Ranking minibinder variants against a mitochondrial translocase subunit

The target is a mitochondrial import inner membrane translocase subunit from Rhabditida.

Target sequence: MEGDPQLARFLAALQTETQRQKFTEQVHTLTSRCWEVCLGDSRPPSKLDSKTSTCLQNCVNRMIDASNFMVEHLQKMEKNLGQ

Starting binder: SIESVFDAILSFIKKFAEDEGVSDKDIEAIIELFKKLLKVAKKYKGKDKSDKEKEQIELINKFLEKVAKDGDDKLAKIVYKLIIIYLILMKRLN

The predicted pose of the binder on its target:
Amino acid sequence: MEGDPQLARFLAALQTETQRQKFTEQVHTLTSRCWEVCLGDSRPPSKLDSKTSTCLQNCVNRMIDASNFMVEHLQKMEKNLGQ
Amino acid sequence: SIESVFDAILSFIKKFAEDEGVSDKDIEAIIELFKKLLKVAKKYKGKDKSDKEKEQIELINKFLEKVAKDGDDKLAKIVYKLIIIYLILMKRLN
Repeated sequence: MEGDPQLARFLAALQTETQRQKFTEQVHTLTSRCWEVCLGDSRPPSKLDSKTSTCLQNCVNRMIDASNFMVEHLQKMEKNLGQ
Repeated sequence: SIESVFDAILSFIKKFAEDEGVSDKDIEAIIELFKKLLKVAKKYKGKDKSDKEKEQIELINKFLEKVAKDGDDKLAKIVYKLIIIYLILMKRLN
């Protein structure tokens, strides 16, 4: 019948205050972690170079991939341990 | 539609910037920058990521140059948060 498009689900989630708060927490967490990894302790740079842009992209992607992997792993463990 | 989808994202960015105390003028500029990043991403769909990233970095740096003139580290930090929001969105769309 219909697919369940990932985009529609993501945006529908952003319509609720609870999910907006979770997205905001993700933004703050990723900003803090990826700032330390890619920018260090300095003031916000007045110029973004390609090295920093690539670092931020990789950091965000890795953190999201790790989170998705942990969710899938925990769901698999929960299923194996019983219901 | 795709336009209504982006309206929801833009509303989130506006609320986020308002909560950080960004002026209405600067919020409009931040939203315009985000729209330009998405336009470039659409332009380069299925093409070389390096060319896309180069053009997006140029857009971001043009904005950051204006921010540096004002010396407003808060707004500069908001630009980097905007980059994070954009990267999260691109990861979830792909």

All structures and binding effects here are computed, so experiments might show something different.

1. K81T, in binder helix 4, ranks worse than the starting design, which remains the current lead. Both lysine and threonine touch target Thr31, while binder Leu64 loses target Ser46 and helix 1 gains contacts. These changes don't clearly explain the drop, though beta-branched threonine generally suits a helix less well.

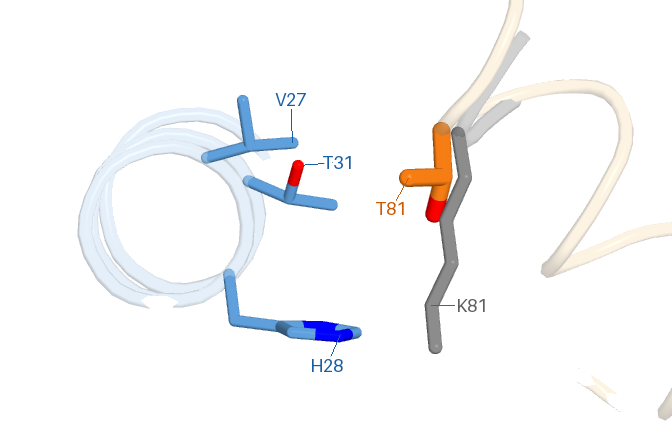
K81T beside target Val27, His28 and Thr31, with the old side chain gray, the new one orange and target residues blue. In every panel, a dashed line is a polar contact in that particular model; the description keeps to bonds found in a majority of the models.

2. With I9F, F12M and L64H, the modelled interface deteriorates sharply. Binder position 9 stays peripheral, and His64 still meets target Ser46. Met12 keeps target Phe23 but trades Thr24 for Leu14, and helix 4 loses contact with target Pro44. Removing the ring at position 12 may contribute, but its effect isn't isolated.

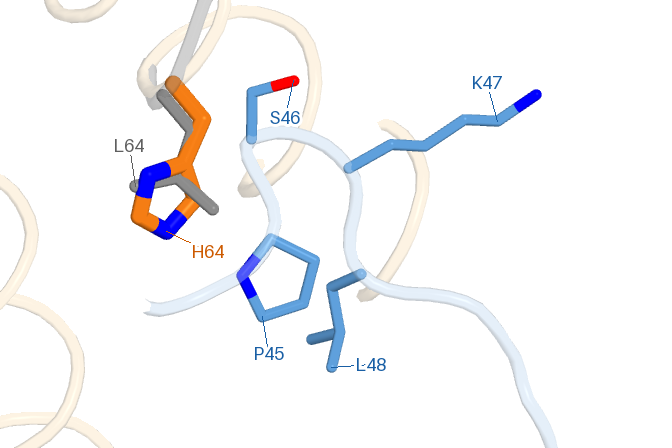
L64H beside the target loop from Pro45 to Leu48.

3. The variant carrying F16S, Y80V and I88G is expected to be a weaker binder. All three side chains shrink. Binder Ser16 releases target Thr24 and His28, Val80 cannot keep tyrosine's hydrogen bond to the target's Pro45 backbone, and Gly88 abandons target Phe23, Val27, Leu30 and Ile64. The binder shifts, plausibly because so much hydrophobic packing is gone.

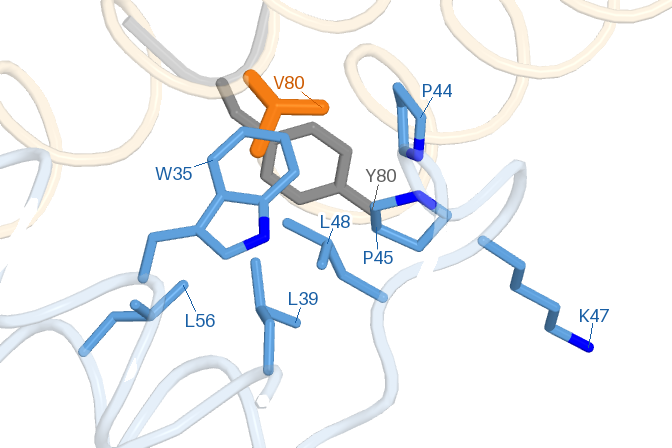
Y80V with target Trp35, Leu39, Pro44 and Pro45.

4. E53M with Y80W ranks better and becomes the current lead. In binder helix 3, Met53 rests against target Gln57, which glutamate only grazed. In helix 4, Trp80 keeps the hydrogen bond to target Pro45 and extends to Lys47, Leu48 and Thr52. Both add packing, so this variant alone cannot assign the credit.

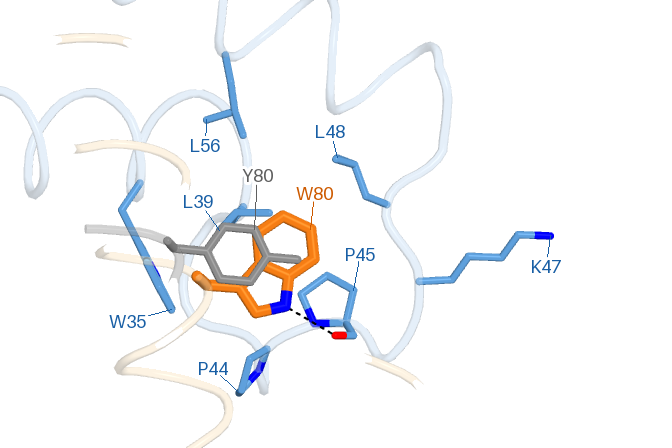
Y80W with target Trp35, Pro45, Lys47 and Leu48.

5. F12L, D73N and K91W are predicted to destabilize the complex greatly. The variant cannot be placed reliably, so its contacts are unknown. In the current lead, binder Phe12 lies against target Phe23, Thr24 and Val27, while Asp73 and Lys91 form salt bridges with target Arg43 and Asp65, respectively. Removing those complementary charges is one possible cause.

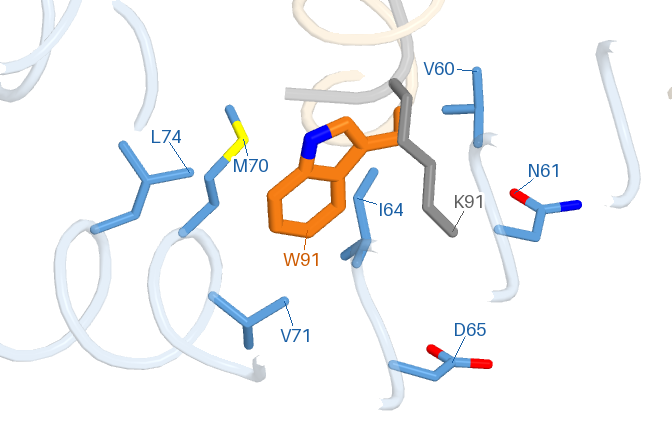
K91W near target Asn61, Ile64 and Asp65.

6. W80Y restores the tyrosine, and the modelled interface improves. Binder Tyr80 hydrogen-bonds to the target backbone at Lys47 and Leu48 as well as Pro45, suggesting that its hydroxyl suits this loop better than an indole does. This becomes the current lead. It differs from the start only by E53M, which therefore helps on its own.

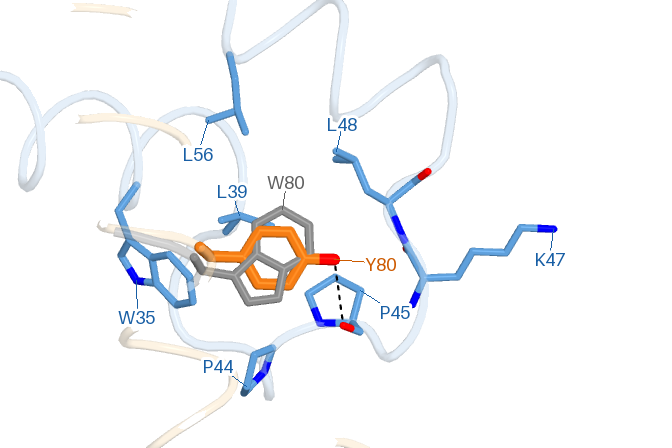
W80Y between target Trp35 and loop residues Pro45, Lys47 and Leu48.

7. R92H, near the end of binder helix 4, ranks far worse. Arginine leans on target Ile64, whereas histidine meets target Phe23 instead. A short, polar ring may cover this hydrophobic patch less well than arginine's long aliphatic stem, although that exchange hardly explains so large a drop.

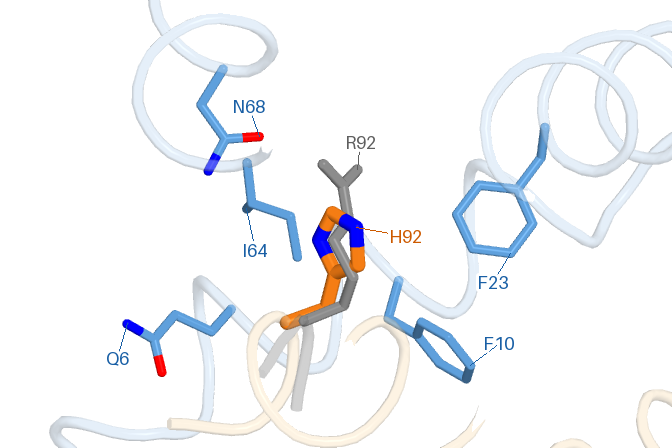
R92H near target Phe23 and Ile64.

8. Combining K77I, L89W and K91N is expected to give a much weaker binder. Ile77 and Trp89 add contacts with target Pro44 and Leu11, respectively. Asn91 hydrogen-bonds to target Asn61 but, being neutral, forfeits the salt bridge to Asp65. Binder Tyr80 also loses its bonds to target Lys47 and Leu48. The polar losses may outweigh the extra packing.

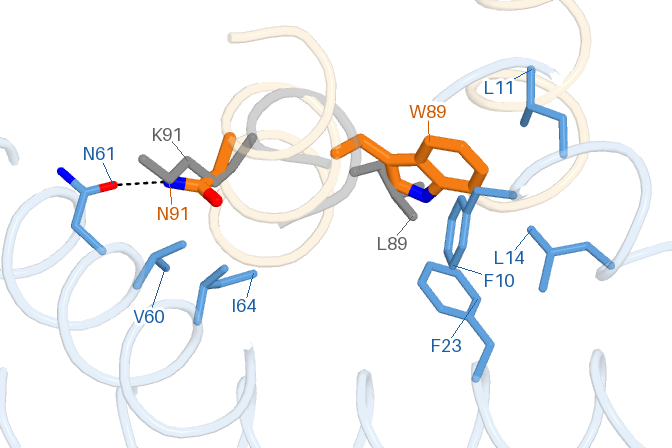
K91N and L89W with target Leu11, Phe23, Asn61 and Ile64.

9. Y80F makes the modelled interface deteriorate sharply. The binder's ring still touches target Trp35, Leu39, Pro44, Pro45 and Leu48, but its hydrogen bonds to the loop backbone vanish. Since only a hydroxyl is removed, those bonds probably supply much of tyrosine's value here.

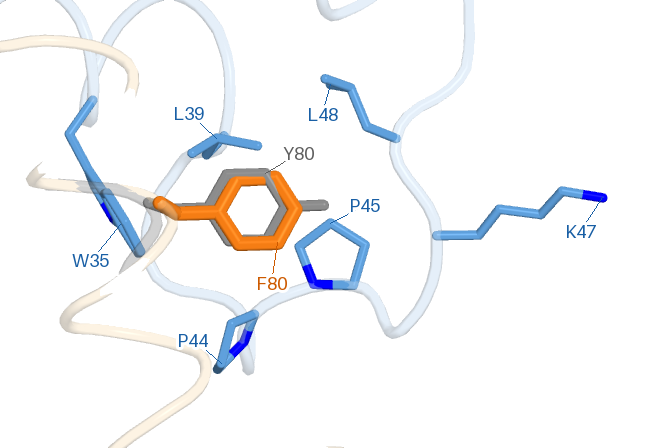
Y80F with target Trp35, Pro45, Lys47 and Leu48.

10. M53H, I57N and I60G, all in binder helix 3, rank far worse. His53 and Asn57 form hydrogen bonds to target Gln57 and Ser53, respectively, but Gly60 gives up target Leu48 and the binder repositions. Glycine removes hydrophobic cover and tends to loosen helices, which the new bonds may not offset.

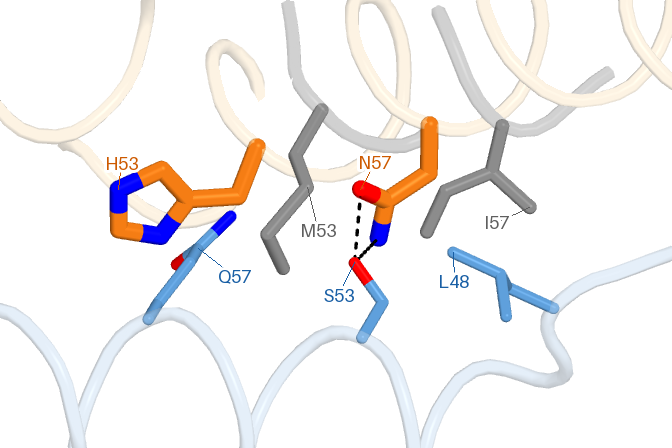
M53H and I57N facing target Leu48, Ser53 and Gln57.

11. I60K, E65R and L93F leave the ranking about the same and are not kept. Binder Lys60 still reaches target Leu48, presumably through its aliphatic stem, and Arg65 stays marginal. Phe93 gains target Phe23, while binder Tyr80 loses its bonds to target Lys47 and Leu48. Gains and losses may cancel.

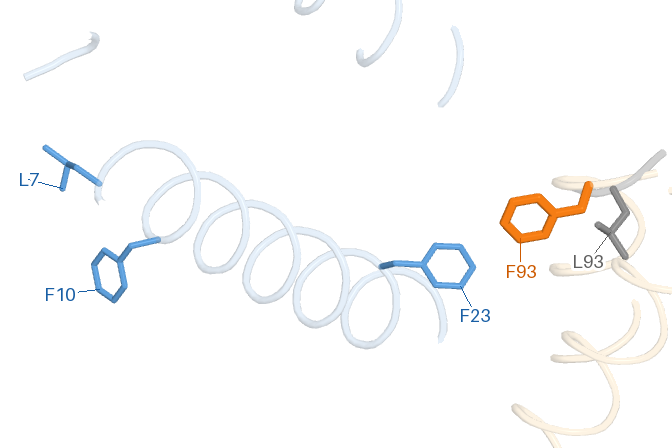
L93F near target Leu7, Phe10 and Phe23.

12. With I57L and R92S, predicted binding is essentially unchanged, and the current lead stands. Binder Leu57 settles against target Leu48, Ser50 and Ser53, where isoleucine made little contact, but the short Ser92 lets go of target Ile64. Closer packing at one site may compensate for the other.

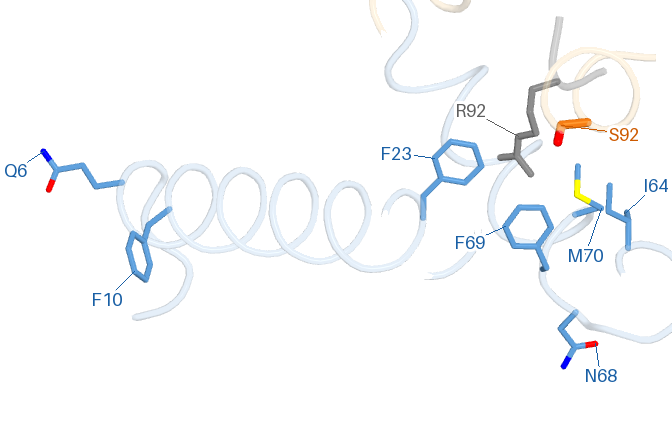
R92S near target Phe23, Ile64 and Met70.

13. S4E, V5K and R92I rank about level with the current lead and are not carried forward. Binder positions 4 and 5 make no lasting target contact before or after. Ile92 exchanges target Ile64 for Phe23 and Phe69, so its packing moves without any evident net benefit.

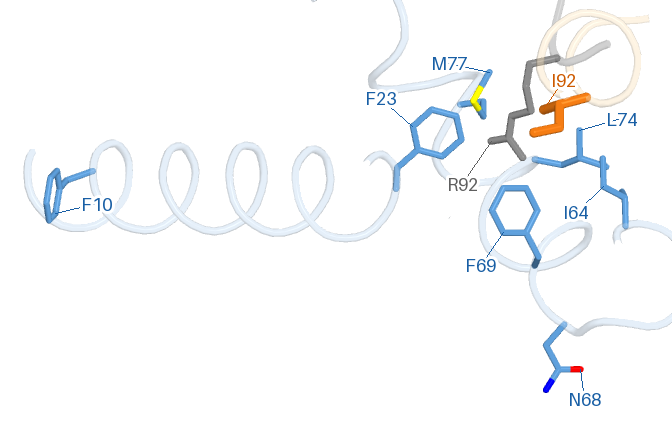
R92I with target Phe23, Ile64 and Phe69.

14. F16I plus K91H is predicted to destabilize the complex substantially. Binder Ile16 no longer reaches target His28. His91 keeps target Asn61 and Ile64 but offers Asp65 a hydrogen bond in place of a salt bridge, as expected for a mostly neutral side chain. Binder Tyr80 also loses bonds to the target loop, so several losses could contribute.

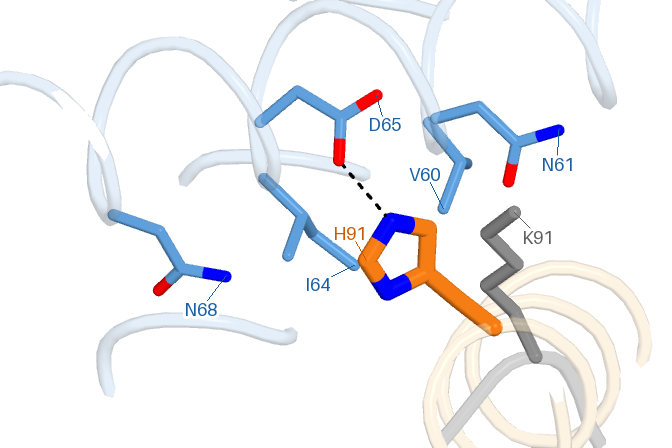
K91H with target Asn61, Ile64 and Asp65.

15. The variant with M53E, I57K and R92L is expected to be a stronger binder and becomes the current lead. Glu53 only brushes target Gln57, giving up methionine's contact, but Lys57 gains a hydrogen bond to target Ser50. Leu92 retains target Ile64 while adding Phe23 and Met70, a span that histidine, serine and isoleucine did not achieve. Either gain, or both, could be responsible.

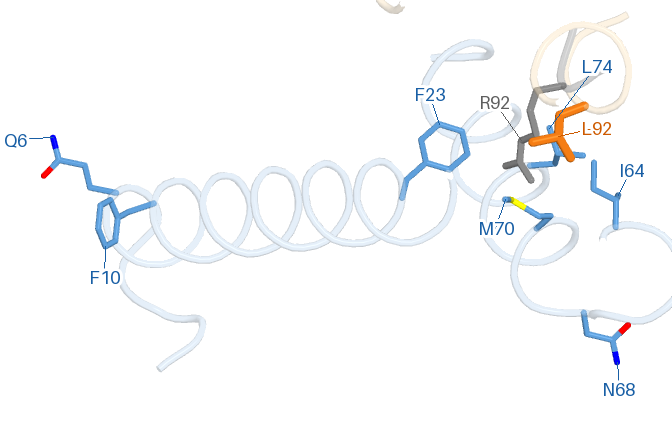
R92L among target Phe23, Ile64 and Met70.

16. L87M and I88F, neighbours in binder helix 4, rank worse. Met87 loses target Val60, and Phe88 trades target Val27 for Phe23 and Ile64. The larger ring may crowd the next helical turn, since binder Lys91 loses its salt bridge and Leu92 comes away from target Ile64.

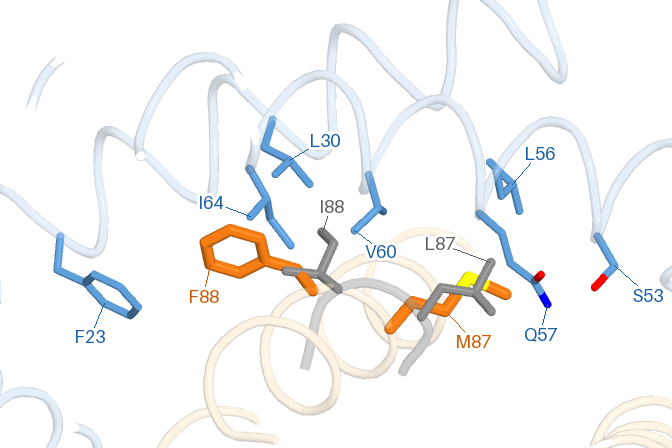
I88F and L87M with target Phe23, Leu56, Val60 and Ile64.

17. After the replacements F12H, E53D and I88L, the modelled interface deteriorates greatly. Binder His12 leaves target Phe23, Thr24 and Val27 for His28, and Asp53 has no steady partner. Leu88 swaps target Leu30 and Val60 for Ile64 and Met70. The whole binder moves, suggesting that polarity at position 12 or shape at 88 affects its seating.

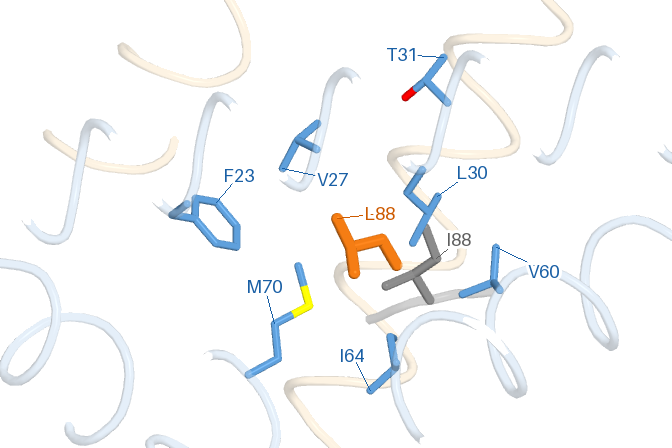
I88L with target Val27, Leu30, Val60, Ile64 and Met70.

18. F16Y, A76G and I84V are predicted to destabilize the complex. Binder Tyr16 keeps target His28, but Gly76 scarcely reaches target Pro44, and Val84 loses target Cys34 and Trp35. The salt bridge from binder Lys91 also disappears. Trimming even single methyl groups may leave gaps in this close-fitting region.

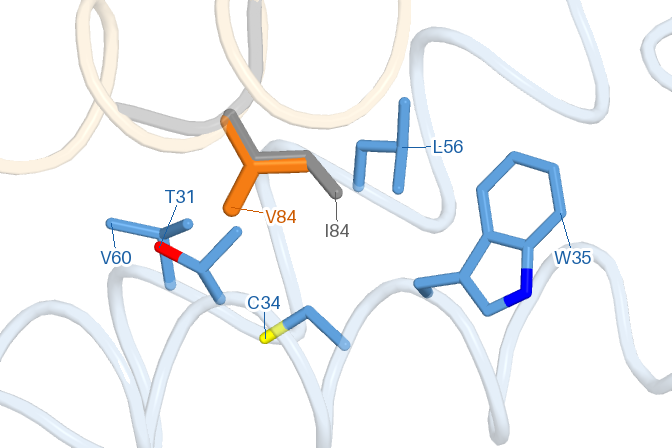
I84V with target Thr31, Cys34, Trp35 and Leu56.

19. L64Y, A68T and L92W rank far worse. No dependable binding arrangement emerges, so any explanation is tentative. In the current lead, binder Leu64 and Ala68 border the target loop near Ser46, and Leu92 fits among target Phe23, Ile64 and Met70. Each replacement adds bulk that these sites may not accommodate.

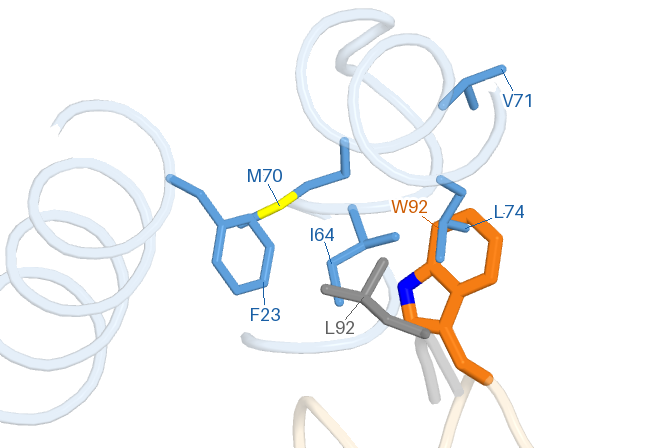
L92W laid onto the earlier design's pose, near target Phe23, Ile64 and Met70.

The best design overall is variant 15, which ranks far better than the start and has a confidently predicted interface. Positions 53 and 80 have returned to their starting residues, leaving only I57K and R92L.

Final binder: SIESVFDAILSFIKKFAEDEGVSDKDIEAIIELFKKLLKVAKKYKGKDKSDKEKEQKELINKFLEKVAKDGDDKLAKIVYKLIIIYLILMKLLN

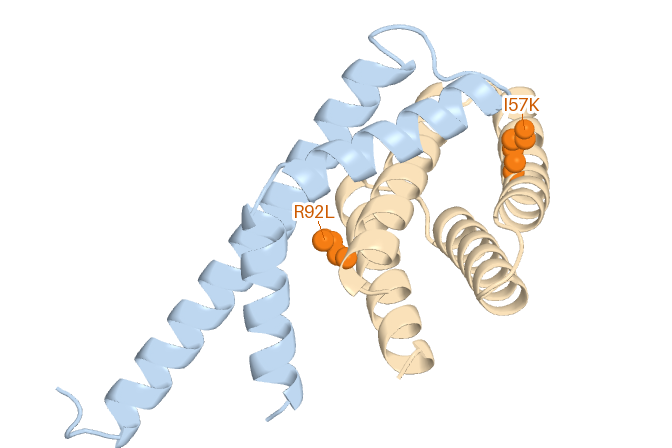
The final complex, with the target pale blue, the binder pale orange and side chains that differ from the start as orange spheres.

The predictions favor an interface carried by binder helix 4. The clearest preference is tyrosine at 80, with its ring against target Trp35 and its hydroxyl available to the loop backbone. Binder Ile84, Leu87, Ile88 and Leu92 supply medium-sized aliphatic side chains for the target's hydrophobic helical surface, while Asp73 and Lys91 complement target Arg43 and Asp65.

In support, the favored binder has aromatic Phe12 and Phe16 along the target helix from Phe23 to His28, Ile60 and Asn61 at target Leu48, and Lys57 donating a hydrogen bond to target Ser50. Most of these preferences rest on contacts or combined replacements, so they are less certain. The predictions argue against removing the Tyr80 hydroxyl, neutralizing the salt bridges, putting glycine at helical contacts, using threonine at 81 or histidine at 92, and placing bulky aromatics at 88 or 92.